Mutating a minibinder against a gamma-glutamylcyclotransferase family protein

The target is a gamma-glutamylcyclotransferase family protein from Limnohabitans sp. Rim8.

Target sequence: MNYYIFIYGTLLPGLGLHPHMLGGLWVADARCHAHLYDLGEYPGMTRSMPGDPSCVTGEVYTVDESHLHRLDELEGLVPGNDEASLYLRQRITLVNPGNLLSFEVWGYFYNGSLTGCPRIHSGDYKEYLSCKFSGLRE

Starting binder sequence: QKFLSPEEFFKKNFERFEEALEFLKERLGAKNKEKIREILEELKKQMKEFEKKFPEDEEVRLNFAFEAALLFQKLLNKIFYDLSR

Structure prediction before any mutation:
Amino acid sequence: MNYYIFIYGTLLPGLGLHPHMLGGLWVADARCHAHLYDLGEYPGMTRSMPGDPSCVTGEVYTVDESHLHRLDELEGLVPGNDEASLYLRQRITLVNPGNLLSFEVWGYFYNGSLTGCPRIHSGDYKEYLSCKFSGLRE
Amino acid sequence: QKFLSPEEFFKKNFERFEEALEFLKERLGAKNKEKIREILEELKKQMKEFEKKFPEDEEVRLNFAFEAALLFQKLLNKIFYDLSR
């Protein structure tokens, strides 16, 4: 009972929550059709309209069911109560999925207010953090 | 483009496990960290030996790499679960 999960934020290698991916198996680097926002301490992605070219950069892992439930808890998902959940785990649409085309891939979509949250237009959270702390503006 | 080669796939997962272990070093203890590292090195050695036996059967090597990594994933999940109890 393994699940494919797309990560794009603080769970990524080198970032603070990456240890929570221990025991998961990296499958591929990937991009997801979505918008990405800076929520302060962590990012969040939101769904985009069909045809929107915006992508979020991340990685796909496979995890077992118990691991998935721990990630759900970490992401503030409240079972049976979408309105109370900080993130919702939903199927994603991969850009150029390749061999992942036959698999359901899940991702965490931010479910809160975006008021005052900057858009990360590149969709690449690690690159964004690099630019943010270097003071380099493009 | 397809997945990375079986060798790159295994190497990437080895790197990811090393990075995750570094973040957990205080919680794992020296004995657990050493045991996990020994298992990773044995899997790496077995993958290299398997490459030599089947140099032209990329699909066979990919299948072996997946099975070896899944076995290791199960071991790490058990250790992580015990630490998170």

Every structure and binding outcome here is a computational prediction, and none comes from an assay.

Step 1. In the binder, Q1 has no lasting contact with the target. R16, in helix 1, rests on target P13, forms a salt bridge with E59 and hydrogen-bonds to Y61. Q73, in helix 3, lies against target G23 and hydrogen-bonds to the backbone of G23 and T62. What does Q1→N + R16→H + Q73→A do?

Result: The combination is predicted to improve binding and becomes the parent sequence. N1 grazes target G98 and N99, H16 keeps only the contact with P13, and A73 settles against L25. Binder N77 gains a hydrogen bond to target R70. The lost polar bonds appear dispensable, perhaps because shorter side chains fit more closely, but no single mutation can take the credit.

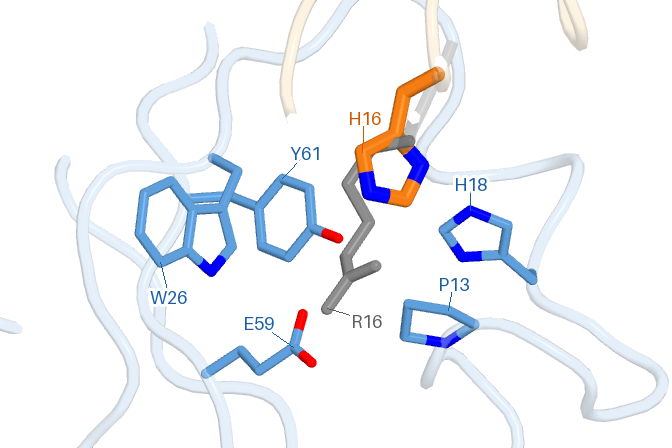
R16→H near target P13, H18, W26, E59 and Y61, with the old side chain in gray, the new one in orange and target residues in blue. Each close-up shows one of several predicted models, with close polar atoms joined by dashes; the text follows the consensus of the predictions, so the two can differ.

Step 2. Binder N77, in helix 3, touches target G23 and hydrogen-bonds to D64 and R70. How does N77→A fare?

Result: It outperforms the parent sequence in silico and is carried forward. The binder shifts, bringing A77 against target L22. Binder A73 makes a backbone-to-backbone hydrogen bond with target G23, binder K74 pairs with target D64, and binder F23 reaches target G16. A small side chain probably lets helix 3 approach the target's glycine-rich loop more closely.

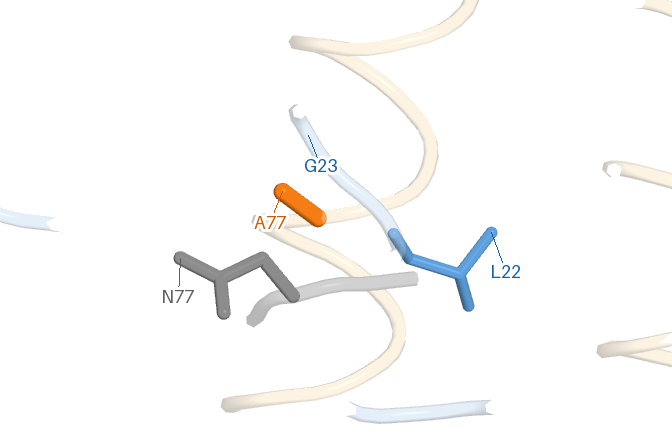
N77→A beside target L22 and G23, with the old binder superimposed on the new pose.

Step 3. In the binder, K12 lies on target W26, R27 has no stable contact, and L70 rests on target L25. What follows from K12→P + R27→H + L70→W?

Result: The variant is far less likely to bind, by the model, and is dropped. No reliable pose emerges. Proline may disrupt helix 1 by removing a backbone hydrogen-bond donor, or tryptophan may crowd L25; the effects cannot be separated.

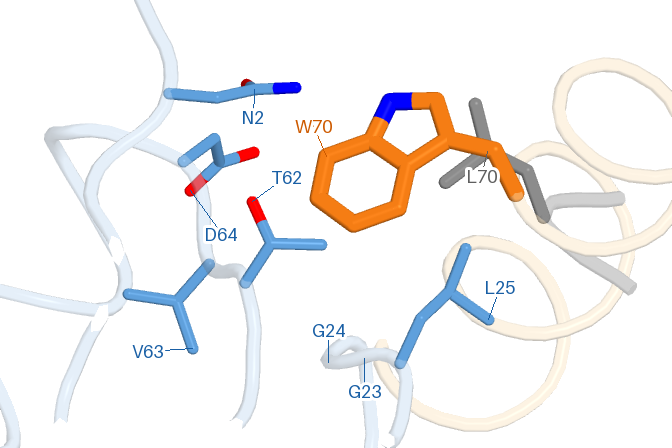
L70→W with target N2, G23, G24, L25, T62, V63 and D64.

Step 4. On helix 1, binder A20 touches target L22, while binder F23 spreads across target G14, L15, G16 and P19. What is the effect of A20→G + F23→T?

Result: The pair is expected to enhance affinity and joins the parent sequence. G20 brushes target H18, P19 and L22, and T23 sits on P19. Binder H16 leaves target P13 and W26 to touch M21 and H18, hydrogen-bonding to the latter. Glycine usually costs helix stability, but the reduced bulk of the pair may let helix 1 nestle against the target's short helix.

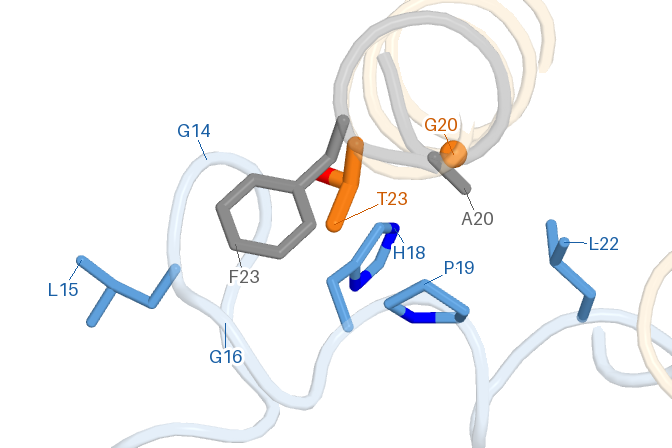
A20→G and F23→T with target G14, L15, G16, H18, P19 and L22.

Step 5. Binder A77 now makes only glancing contact with target L22 and G23. What happens with A77→I?

Result: It comes out far behind in the prediction and is discarded. I77 presses on target H20, L22 and G23, and binder E19 gains a contact with target H18. More contact need not mean a better fit: like the earlier asparagine, isoleucine may hold helix 3 away from the loop.

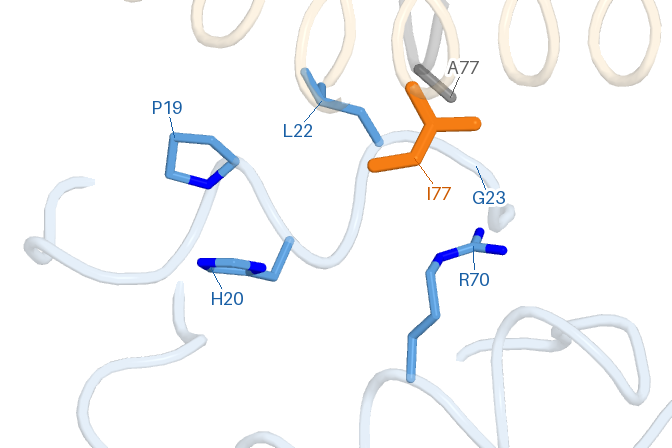
A77→I among target P19, H20, L22, G23 and R70.

Step 6. Binder N13, in helix 1, lies against target L25 and W26 and hydrogen-bonds to the W26 backbone. What does N13→G do?

Result: Predicted affinity falls sharply, the model finds no convincing pose, and the mutation is rejected. The asparagine amide probably anchors helix 1 to the exposed backbone of the target's strand. Glycine removes that bond and the packing around it, and may also loosen the helix.

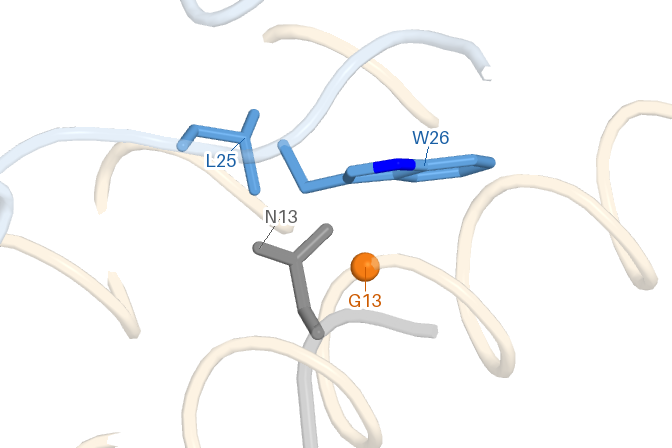
N13→G next to target L25 and W26.

Step 7. Binder N13 holds the same place on target L25 and W26, and binder E19 touches target P13. How does N13→Y + E19→L compare with the parent sequence?

Result: It underperforms badly in silico, with no dependable pose, and is set aside. Tyrosine is probably too large to reproduce asparagine's bond to the backbone, which agrees with step 6. A contribution from E19→L cannot be excluded.

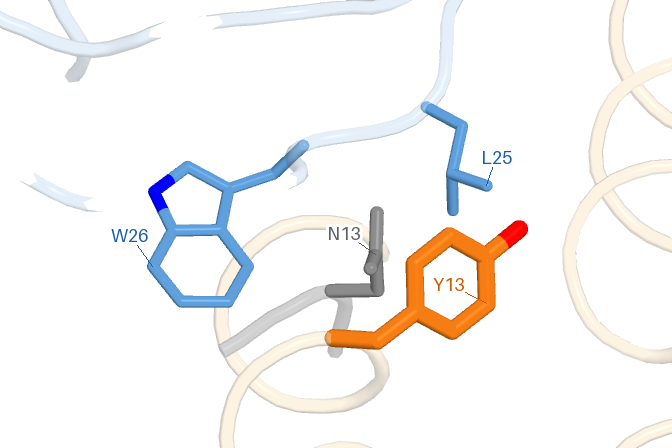
N13→Y next to target L25 and W26.

Step 8. In the binder, the backbone of K2 hydrogen-bonds to target N99, A73 sits on target G23, and K74 forms a salt bridge with target D64. What comes of K2→T + A73→T + K74→Q?

Result: The set is predicted to impair binding severely and is not kept. T2 and Q74 make no persistent contacts, whereas T73 touches target G23 and L25 and hydrogen-bonds to the backbone of G23 and G24. Binder H16 slips from target H18 and M21 back to P13 and W26. Threonine's extra bulk may disturb the seating of both helices, though either lysine mutation could also be responsible.

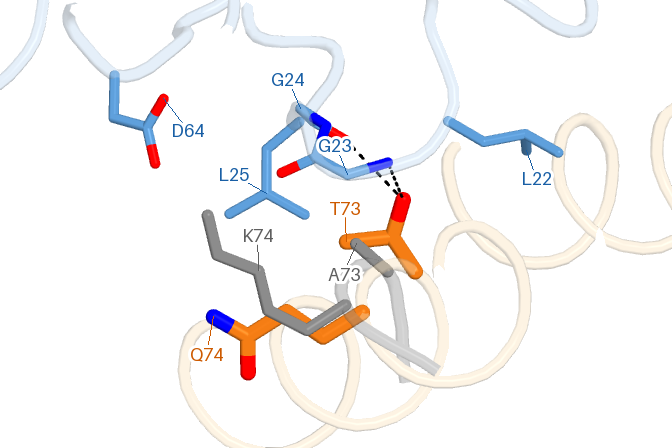
A73→T and K74→Q with target L22, G23, G24, L25 and D64.

Step 9. Binder F80, in helix 3, covers target P19, H20 and L22. What is the outcome of F80→L?

Result: The mutation is expected to reduce affinity greatly, so phenylalanine stays. L80 reaches only target L22, and the salt bridge from binder K74 to target D64 disappears. Leucine is also hydrophobic, but it seems to lack the ring's breadth needed to span P19 and H20.

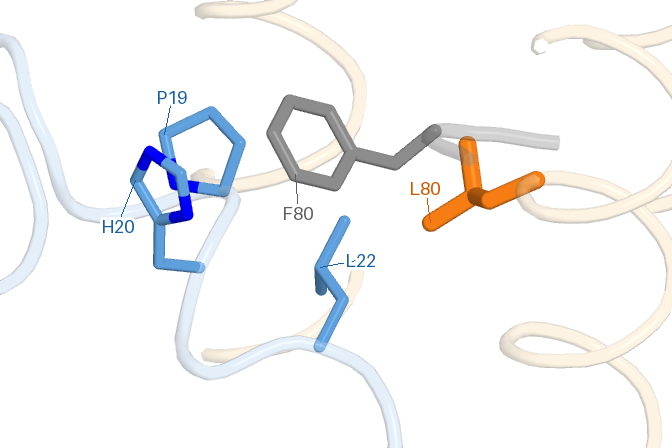
F80→L facing target P19, H20 and L22.

Step 10. Binder F66, in helix 3, rests on target L25. What does the model make of F66→D?

Result: Binding becomes much less likely, by the model, which cannot place the variant with confidence. The parent sequence stands. Aspartate replaces a nonpolar contact with a charge that is costly to bury, and losing the ring may also weaken the binder's own packing.

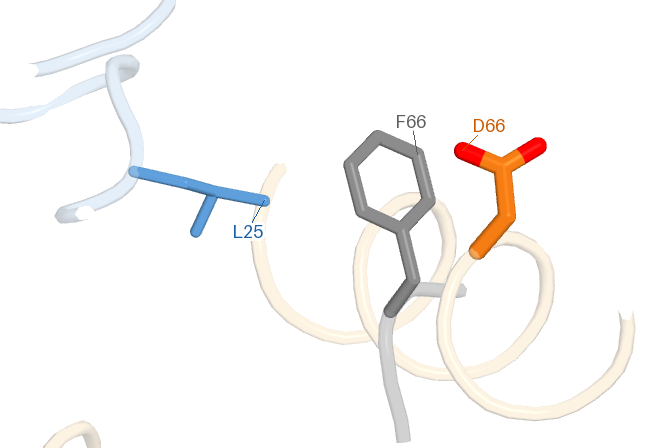
F66→D near target L25, with the variant superimposed on the earlier design's pose.

Step 11. Binder L76, in helix 3, lies against target L22. How does L76→M turn out?

Result: It comes out ahead in the prediction and is adopted. M76 still touches target L22, while binder F17 loses target L25 and binder K74 loses its salt bridge to target D64, which therefore appears unnecessary. The contacts do not explain the gain, though flexible, unbranched methionine may mold to L22 more easily.

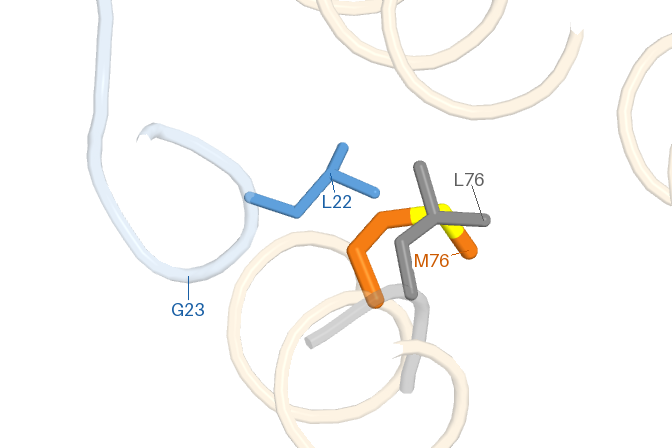
L76→M beside target L22 and G23.

Step 12. Binder A69, in helix 3, only just reaches target L25. What does A69→L change?

Result: It is predicted to improve binding and enters the parent sequence. L69 packs against target L25, and binder F17 regains its contact there. Leucine's length and shape probably fill a gap in the hydrophobic cluster around that residue.

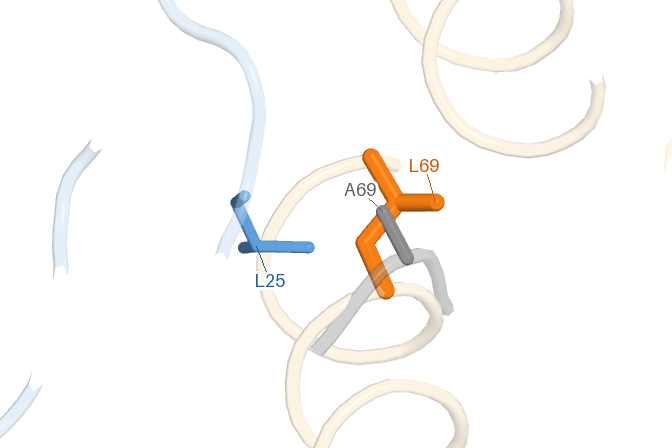
A69→L against target L25.

Step 13. Binder E19 now touches target P13 and H18. What is the effect of E19→D?

Result: Predicted binding is essentially unchanged, and glutamate is retained. D19 keeps both contacts and adds a hydrogen bond to the backbone of target G14, while binder L70 picks up target M1. The new bond may merely replace one to water, for little net gain.

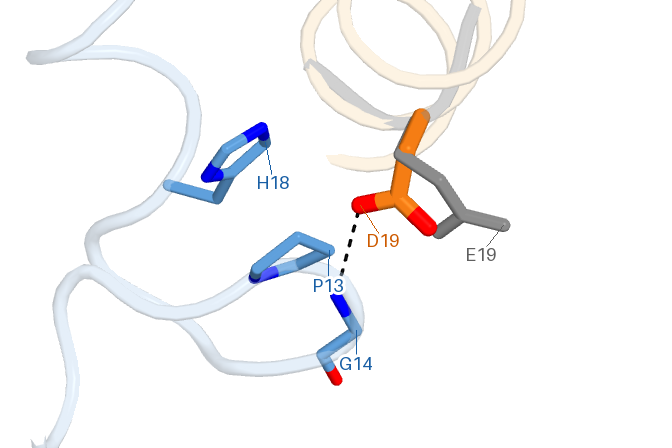
E19→D with target P13, G14 and H18.

Step 14. Binder L69 sits against target L25. How does L69→I fare?

Result: The isomer underperforms by a wide margin in silico and is rejected. I69 still touches target L25, and binder K12 gains a salt bridge with target D29, so the contacts alone do not account for the drop. Isoleucine branches next to the backbone, which may fit this space poorly and suits a helix less well than leucine.

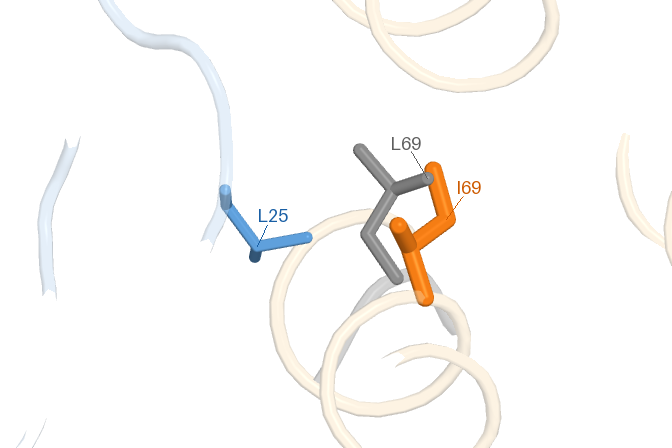
L69→I against target L25.

Step 15. With M76 and L69 in place, binder A77 still just skims target L22 and G23. What does A77→I do in this setting?

Result: Once again it is expected to reduce affinity steeply, and alanine stays. I77 contacts target L22 and G23, and binder K12 pairs with target D29, but binder A73 loses target L25 and binder F80 loses target L22. Those losses support the idea that bulk here props helix 3 away from the surface.

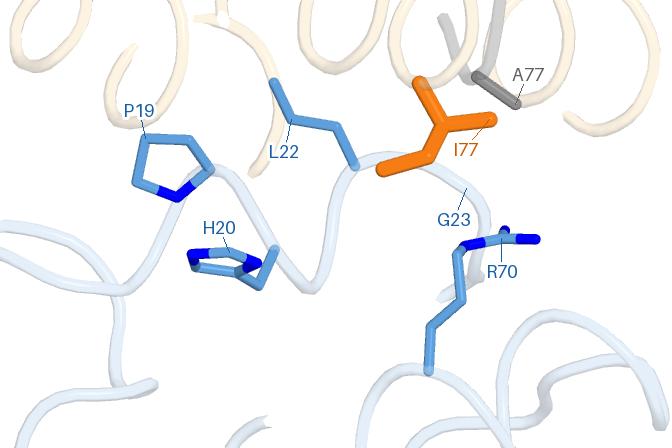
A77→I in the updated parent sequence, among target P19, H20, L22, G23 and R70.

Step 16. Binder L70, in helix 3, rests on target L25. What follows from L70→Q?

Result: It finishes about level in the prediction, and leucine is kept. Q70 lightly touches target N2 and L25, and binder R27 gains a contact with target G16. Position 70 probably lies at the rim of the hydrophobic cluster, where a polar side chain can stay hydrated.

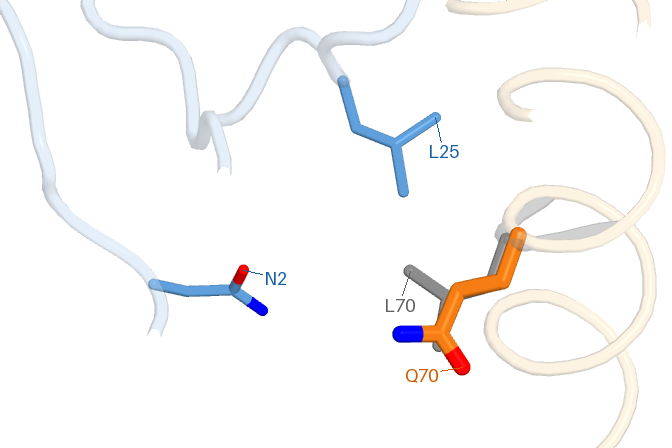
L70→Q near target N2 and L25.

The best design overall is the one from step 12, carrying Q1→N + R16→H + A20→G + F23→T + A69→L + Q73→A + L76→M + N77→A. It far outperforms the starting binder in silico, and its interface is modelled with confidence.

Final binder sequence: NKFLSPEEFFKKNFEHFEEGLETLKERLGAKNKEKIREILEELKKQMKEFEKKFPEDEEVRLNFAFEALLLFAKLMAKIFYDLSR

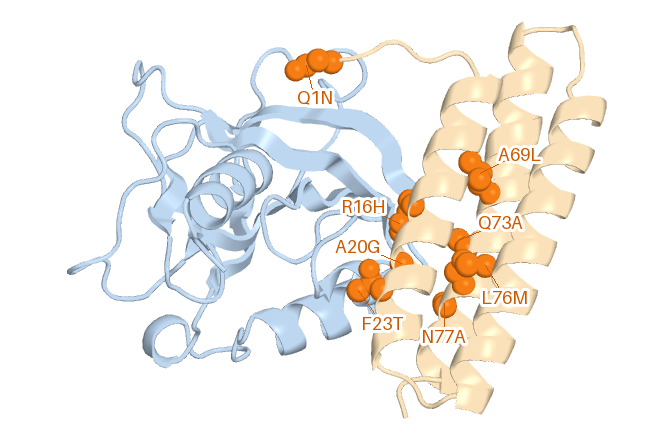
The final complex, with the target in pale blue, the binder in pale orange and the side chains that differ from the start as orange spheres.

The predictions favor a binder that covers the target from H18 to W26, with nonpolar side chains over P19, L22 and L25 and a polar anchor on the strand. That anchor is binder N13, bonded to the backbone of target W26, whose ring is covered by binder L4, F9 and K12. Around target L25, the preferred binder residues are phenylalanine at 66 and leucine at 69, while 70 also accepts glutamine. Target L22 is well matched by methionine at binder position 76, and target P19 and H20 by an aromatic ring at 80.

Where the binder passes close to target G23, the model prefers small side chains: alanine at 77 and, less certainly, at 73. Binder H16, G20 and T23 suit the target's short helix, although they were introduced only in combinations, and binder position 19 takes either acidic residue. The predictions argue against replacing binder N13, shrinking F80, placing a negative charge at 66 or using isoleucine at 69 or 77, and they caution against proline in helix 1. Throughout, they reward a close fit more consistently than extra hydrogen bonds or salt bridges.